Q: The target is the co-chaperone protein HscB homolog from Pseudomonadota: MSEEILTSNFFQLFGLPVSYDVDLDQIQQQYMLLQKQFHPDKFANASDQAKRLSMQQTSWINEAQTTLKDPVLRASYLLKLNGVDFNFENETTKDVAFLMQQLEMREKLENIKNEPESLEILDDLAKELKVSASVLMEGFVKSFEVNNMDDAREWIRKLQFMQKAKMEITKLTADIEDELMR

The starting design is a 94-residue minibinder: GEEEKEEKLKNFNEFAEEMTKYLKGTGKPLKKQLRQMIKLFELFFLQQLNDPENEEIVRKEISKLLKILEKGGFKSFEGVIKEVKKVHIEVFFN

In silico complex, binder last:
Amino acid sequence: MSEEILTSNFFQLFGLPVSYDVDLDQIQQQYMLLQKQFHPDKFANASDQAKRLSMQQTSWINEAQTTLKDPVLRASYLLKLNGVDFNFENETTKDVAFLMQQLEMREKLENIKNEPESLEILDDLAKELKVSASVLMEGFVKSFEVNNMDDAREWIRKLQFMQKAKMEITKLTADIEDELMR
Amino acid sequence: GEEEKEEKLKNFNEFAEEMTKYLKGTGKPLKKQLRQMIKLFELFFLQQLNDPENEEIVRKEISKLLKILEKGGFKSFEGVIKEVKKVHIEVFFN
Repeated sequence: MSEEILTSNFFQLFGLPVSYDVDLDQIQQQYMLLQKQFHPDKFANASDQAKRLSMQQTSWINEAQTTLKDPVLRASYLLKLNGVDFNFENETTKDVAFLMQQLEMREKLENIKNEPESLEILDDLAKELKVSASVLMEGFVKSFEVNNMDDAREWIRKLQFMQKAKMEITKLTADIEDELMR
Repeated sequence: GEEEKEEKLKNFNEFAEEMTKYLKGTGKPLKKQLRQMIKLFELFFLQQLNDPENEEIVRKEISKLLKILEKGGFKSFEGVIKEVKKVHIEVFFN
């Protein structure tokens, strides 16, 4: 039982079907249940070996949650389960038109603090990015379902750009909000 | 290893070729095309990194190349690609 969680795939561990489409609320619920069951605090009076196993199990549970919640990590994990490696350092898109769109967005972000209503502009960009990311996710699912792994990899490559842009927008929004509260 | 290095270099060269084709097709002045190429390479490199130290190296080296371009130091796509390849090797082969 406790040893089985270290040999289960992440979907099995969380009681989910193997699918790109996941219920984030269910992931959070299962995470809380798994933490209550395996957290080292439950084993305070156990042997040192049992405590080390509990720490290993908790680390595995955390890795699974991180992977399943992240659109890029989830997609690459699905490829791994199908015997397809995804090494993001070697995964490059050659779609120059896509990259020009990304460059234009990044240049807008570079000037954002000089813009009146910068928070409204960032919110609009975040909404636009969410729509674009949804399109890329749909492309991944369709390619993955028909076992077109070359196209599936390309969708993930583009999703990586979207995740980086999302993180940058989130950081800029937080920085500007902090400045306004000073 | 050597196989990973060959794959990274192949991806770089293929991307450089695609950018050259695209940018030449725009019909814009060469200096503007070269600036866009340098900025596209910056984005391409930064997206593949999660390490702030290497990201800073990329930003610093790209800034140097943009300054060289402004001073008229690049006359061709091949010249830009040669210098950007040095940044690629520095960041991804160590």

A: Every structure and binding effect discussed here is computed rather than measured.

Q: Is binding tighter or looser after Q47R?

A: Neither, really, in the prediction. On binder helix 2, glutamine rests against target F161. Arginine keeps that contact and hydrogen-bonds to target Q160, but polar links to target E89 and K164 disappear elsewhere, perhaps cancelling the gain. The start remains the working design.

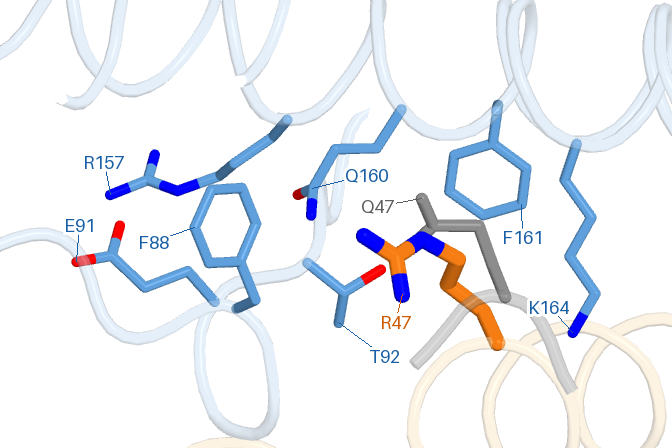
Q47R near target Q160, F161 and K164, with the old side chain gray, the new one orange and target residues blue. Each close-up shows one of several predicted models, with close polar atoms joined by dashes; the discussion ignores those that don't recur across predictions.

Q: What would you expect from M19I?

A: Expect roughly unchanged binding. Methionine on helix 1 lies against target V96, which isoleucine only grazes. Both are sizeable and nonpolar, which may explain the tolerance. M19 stays.

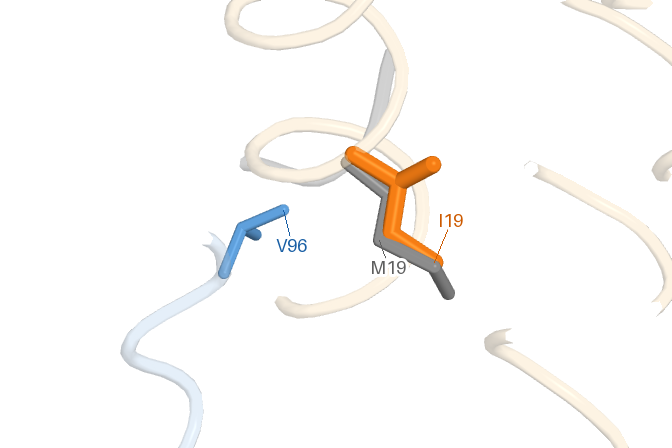
M19I beside target V96.

Q: Is the F44V variant a better binder than the working design?

A: Yes, it is predicted to be better. Phenylalanine on helix 2 touches target T92, while valine touches both T92 and L99. The smaller side chain may let the helix settle more comfortably against that nonpolar leucine. F44V joins the working design.

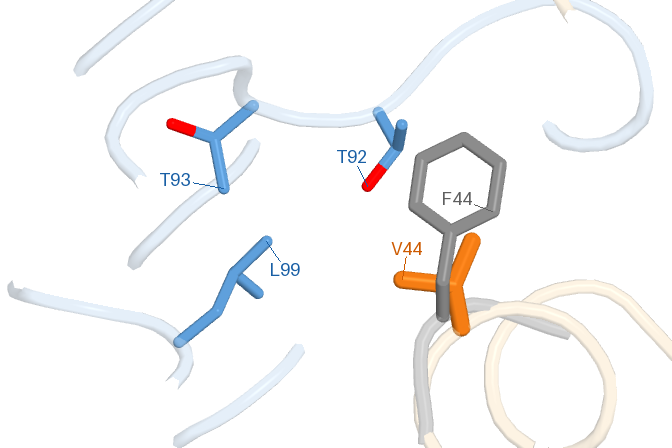
F44V with target T92, T93 and L99.

Q: Is L46F harmful or helpful to the complex?

A: Neither; it is modelled as roughly neutral. With either residue, this helix 2 position hydrogen-bonds to target K164 through its backbone, so the ring adds no evident contact. L46 stays.

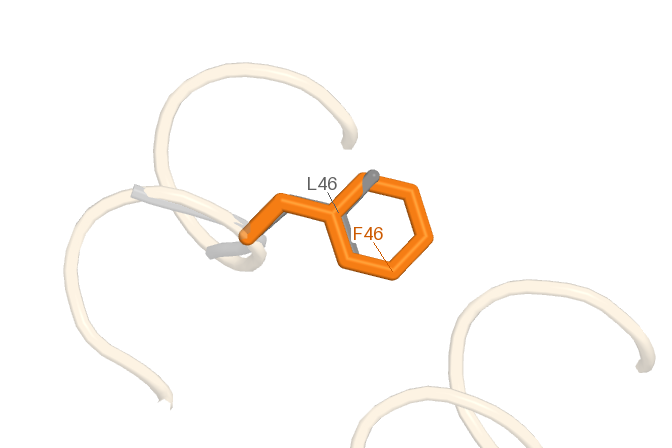
L46F, with no target residue close enough to draw.

Q: Does L40I strengthen the binder's hold?

A: No, predicted binding stays roughly where it was. Leucine on helix 2 meets a hydrophobic patch of target L99, M100 and L103. Isoleucine loses L103 but keeps the others, which appears to suffice. The edit is set aside.

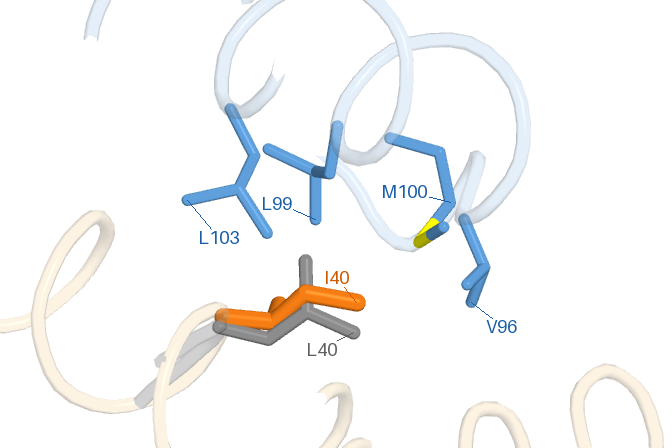
L40I with target V96, L99, M100 and L103.

Q: Judge the K39I variant: does binding drop?

A: No, computed binding climbs. Lysine on helix 2 touches target L103, and isoleucine adds target R106. A nonpolar side chain plausibly suits the leucine and the arginine's hydrocarbon stem, without bringing positive charges together. Salt bridges also appear from binder E18 to target K94 and from binder R35 to target E110. K39I is carried forward.

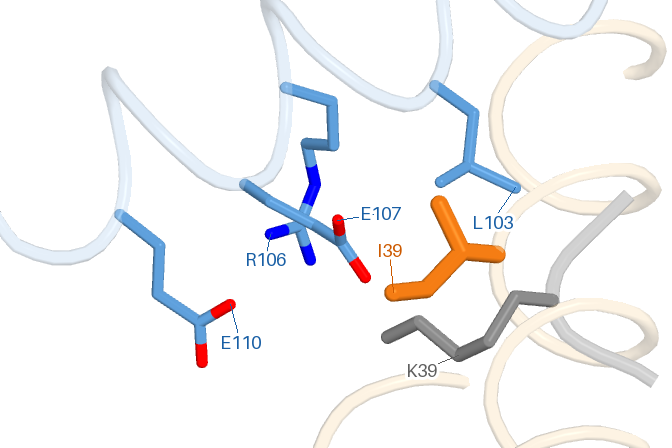
K39I with target L103, R106, E107 and E110.

Q: Tighter or looser after K8N?

A: Neither, by prediction. Lysine on helix 1 forms a salt bridge with target E89. Asparagine instead hydrogen-bonds to that residue's backbone and to target N90, apparently an even trade. K8 stays.

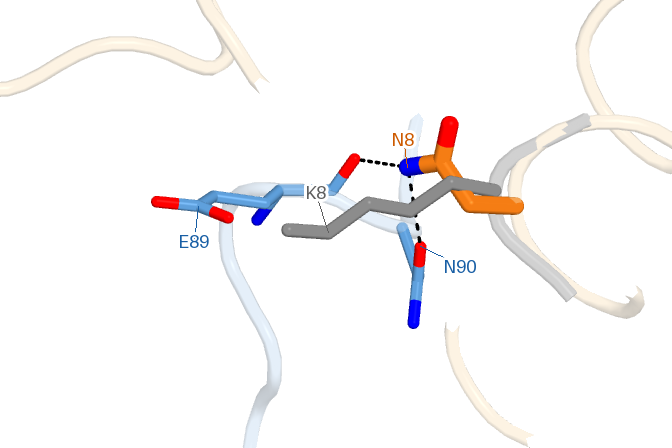
K8N beside target E89 and N90.

Q: What should I expect if I39M is applied?

A: Expect weaker binding, likely. Methionine keeps target L103 but loses R106, and binder E18's salt bridge to target K94 goes too. Since lysine also trails isoleucine here, a compact, branched shape may matter beyond simply removing charge. The working design keeps I39.

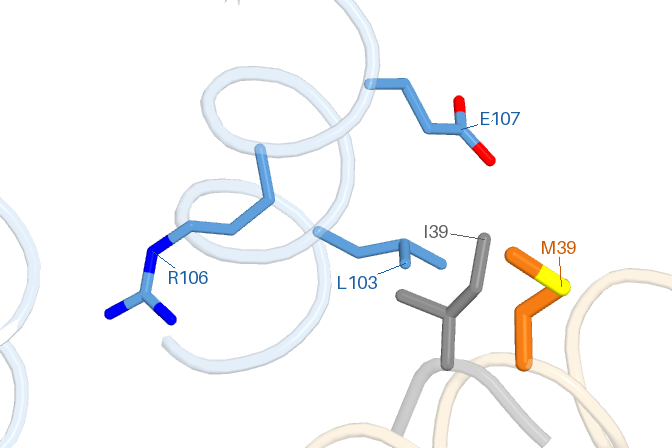
I39M with target L103, R106 and E107.

Q: Does M19I make a better binder of the present working design?

A: No, the two are predicted to be on par. Methionine now leans on target L99, which isoleucine scarcely reaches. Binder E18 also loses its salt bridge to target K94, suggesting that this pairing is dispensable. M19 stays again.

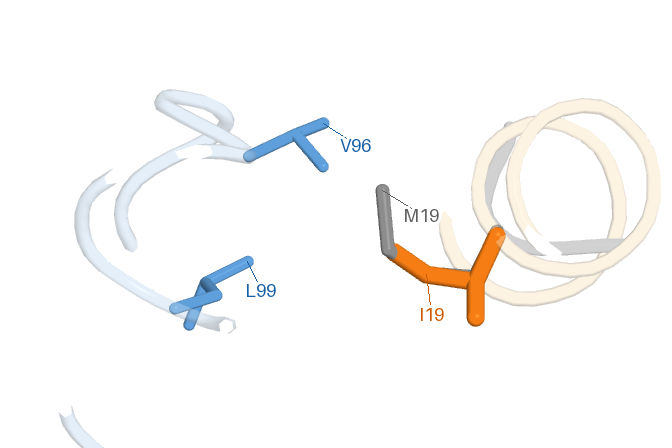
M19I with target V96 and L99.

Q: Does E14W harm or help the complex?

A: Neither; the modelled effect is roughly neutral. Glutamate on helix 1 pairs with the charge of target K94, whereas tryptophan lies against that lysine. One kind of contact may substitute for the other. E14 is retained.

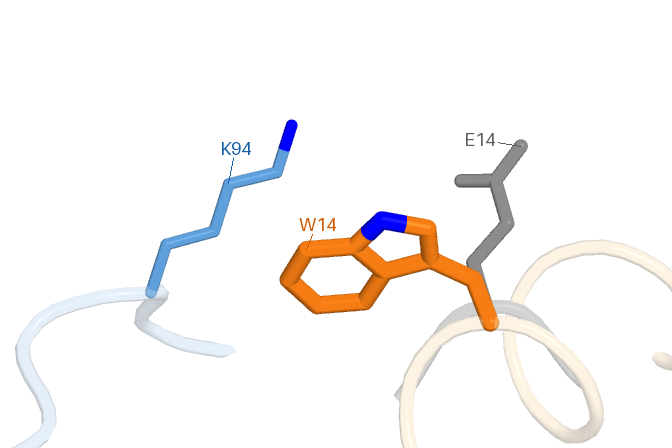
E14W beside target K94.

Q: Does L46W strengthen the grip on the target?

A: No, predicted binding gets far weaker. Leucine only brushes target K164 in the working design, and tryptophan finds no lasting partner. Elsewhere, binder M19, Q47 and Q48 lose contacts with target L99, E91 and F88, respectively. Phenylalanine is tolerated in the earlier variant, so the larger indole may shift the pose, though the local contacts don't establish why. L46 stays.

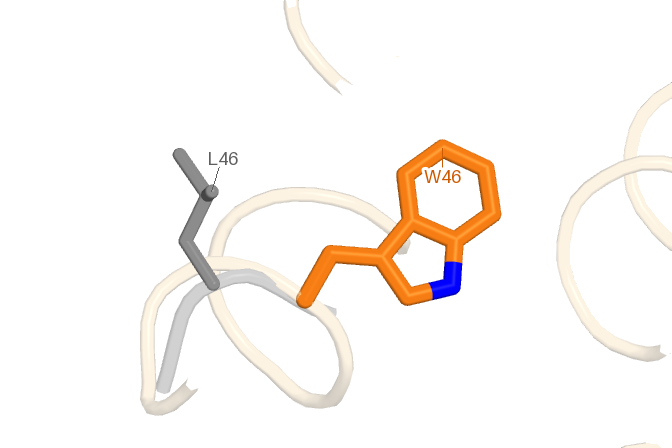
L46W with the old binder laid onto the new pose and no target residue close enough to draw.

Q: Judge E14D: does binding fall?

A: No, it holds steady in the prediction. The shorter aspartate gives up the salt bridge to target K94 and makes no stable replacement, so that bridge seems to contribute little. The edit is not kept.

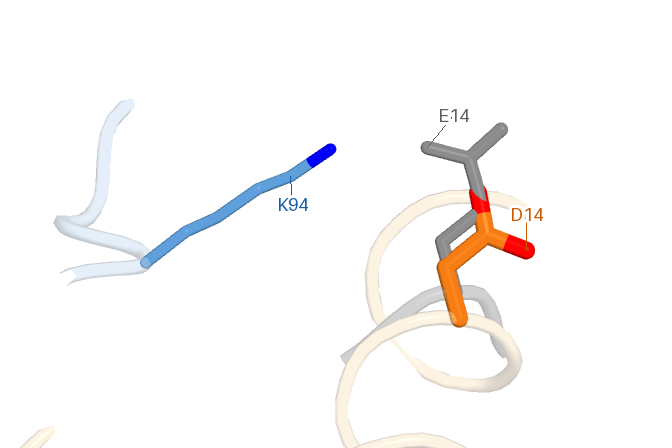
E14D with target K94.

Q: Is binding tighter or looser with Q36Y?

A: Neither, as modelled. Glutamine on helix 2 touches target L103, and tyrosine extends to M100 as well. Covering more of this hydrophobic patch brings no clear benefit, and the contacts don't say why. Q36 stays.

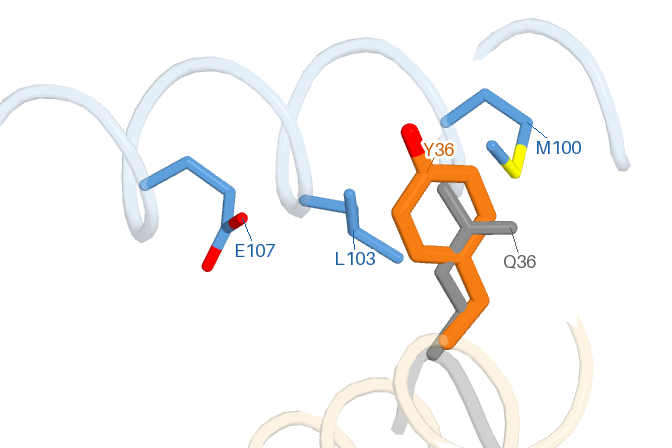
Q36Y with target M100, L103 and E107.

Q: What would you expect of M19A?

A: Expect much weaker binding. Alanine loses methionine's contact with target L99 and only skims V96, while binder Q47 loses its hydrogen bond to target T92. Isoleucine also makes little contact yet is tolerated, so nonpolar bulk here may matter mainly for supporting the binder's own interface helices. M19 is retained.

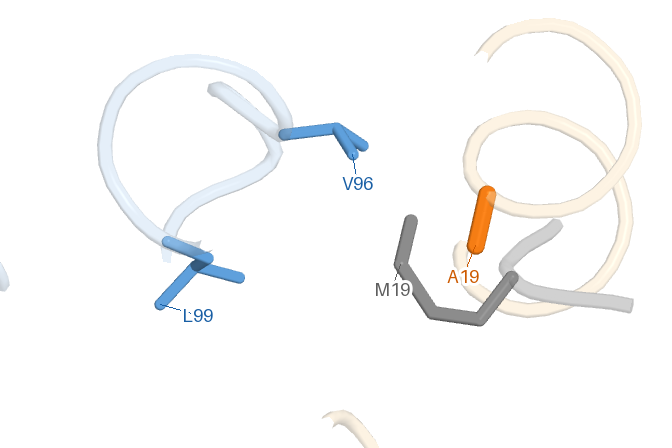
M19A with target V96 and L99.

Q: Is the E4S variant better than the working design?

A: No, their predicted binding is on par. Glutamate on helix 1 sits near the similarly charged target E89, while serine has no persistent target contact. Any repulsion relieved is presumably minor. The edit is left out.

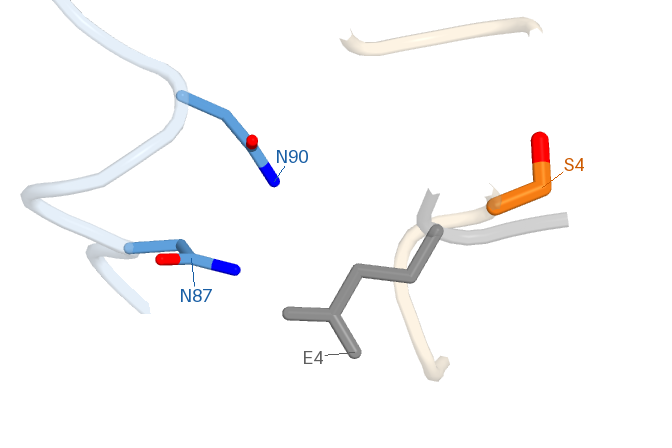
E4S with target N87 and N90.

Q: Which design comes out best overall?

A: The one carrying F44V and K39I, predicted to bind far better than the start, with a confidently modelled interface: GEEEKEEKLKNFNEFAEEMTKYLKGTGKPLKKQLRQMIILFELVFLQQLNDPENEEIVRKEISKLLKILEKGGFKSFEGVIKEVKKVHIEVFFN

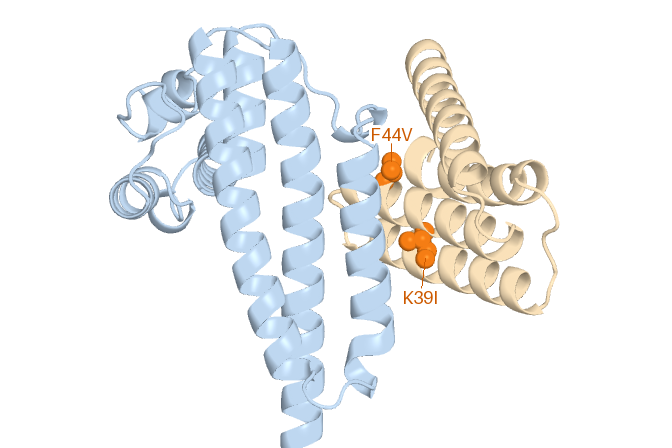
The whole final complex, with the target pale blue, the binder pale orange and the side chains changed by K39I and F44V as orange spheres.

Q: What does this target want from a binder?

A: The predictions favor a well-fitted nonpolar face against target V96, L99, M100, L103 and F161. On binder helix 2, they prefer compact, branched side chains at two places: isoleucine at 39, against target L103 and R106, and valine at 44, beside target T92. Binder position 40 accepts leucine or isoleucine, and position 19 needs the bulk of methionine or isoleucine. Binder F15, Y22 and L43 complete this face, although no variant probes them.

Around it, binder Q47 and Q48 hydrogen-bond to the target loop spanning E89 to T92, and binder R35, E42, E55 and R59 meet opposite charges. The polar positions that are varied, 4, 8, 14, 36 and 47, tolerate the substitutions tried, so an extra contact alone is no promise of better predicted binding.

The predictions argue against lysine or methionine at binder position 39, phenylalanine at 44, and especially alanine at 19 or tryptophan at 46.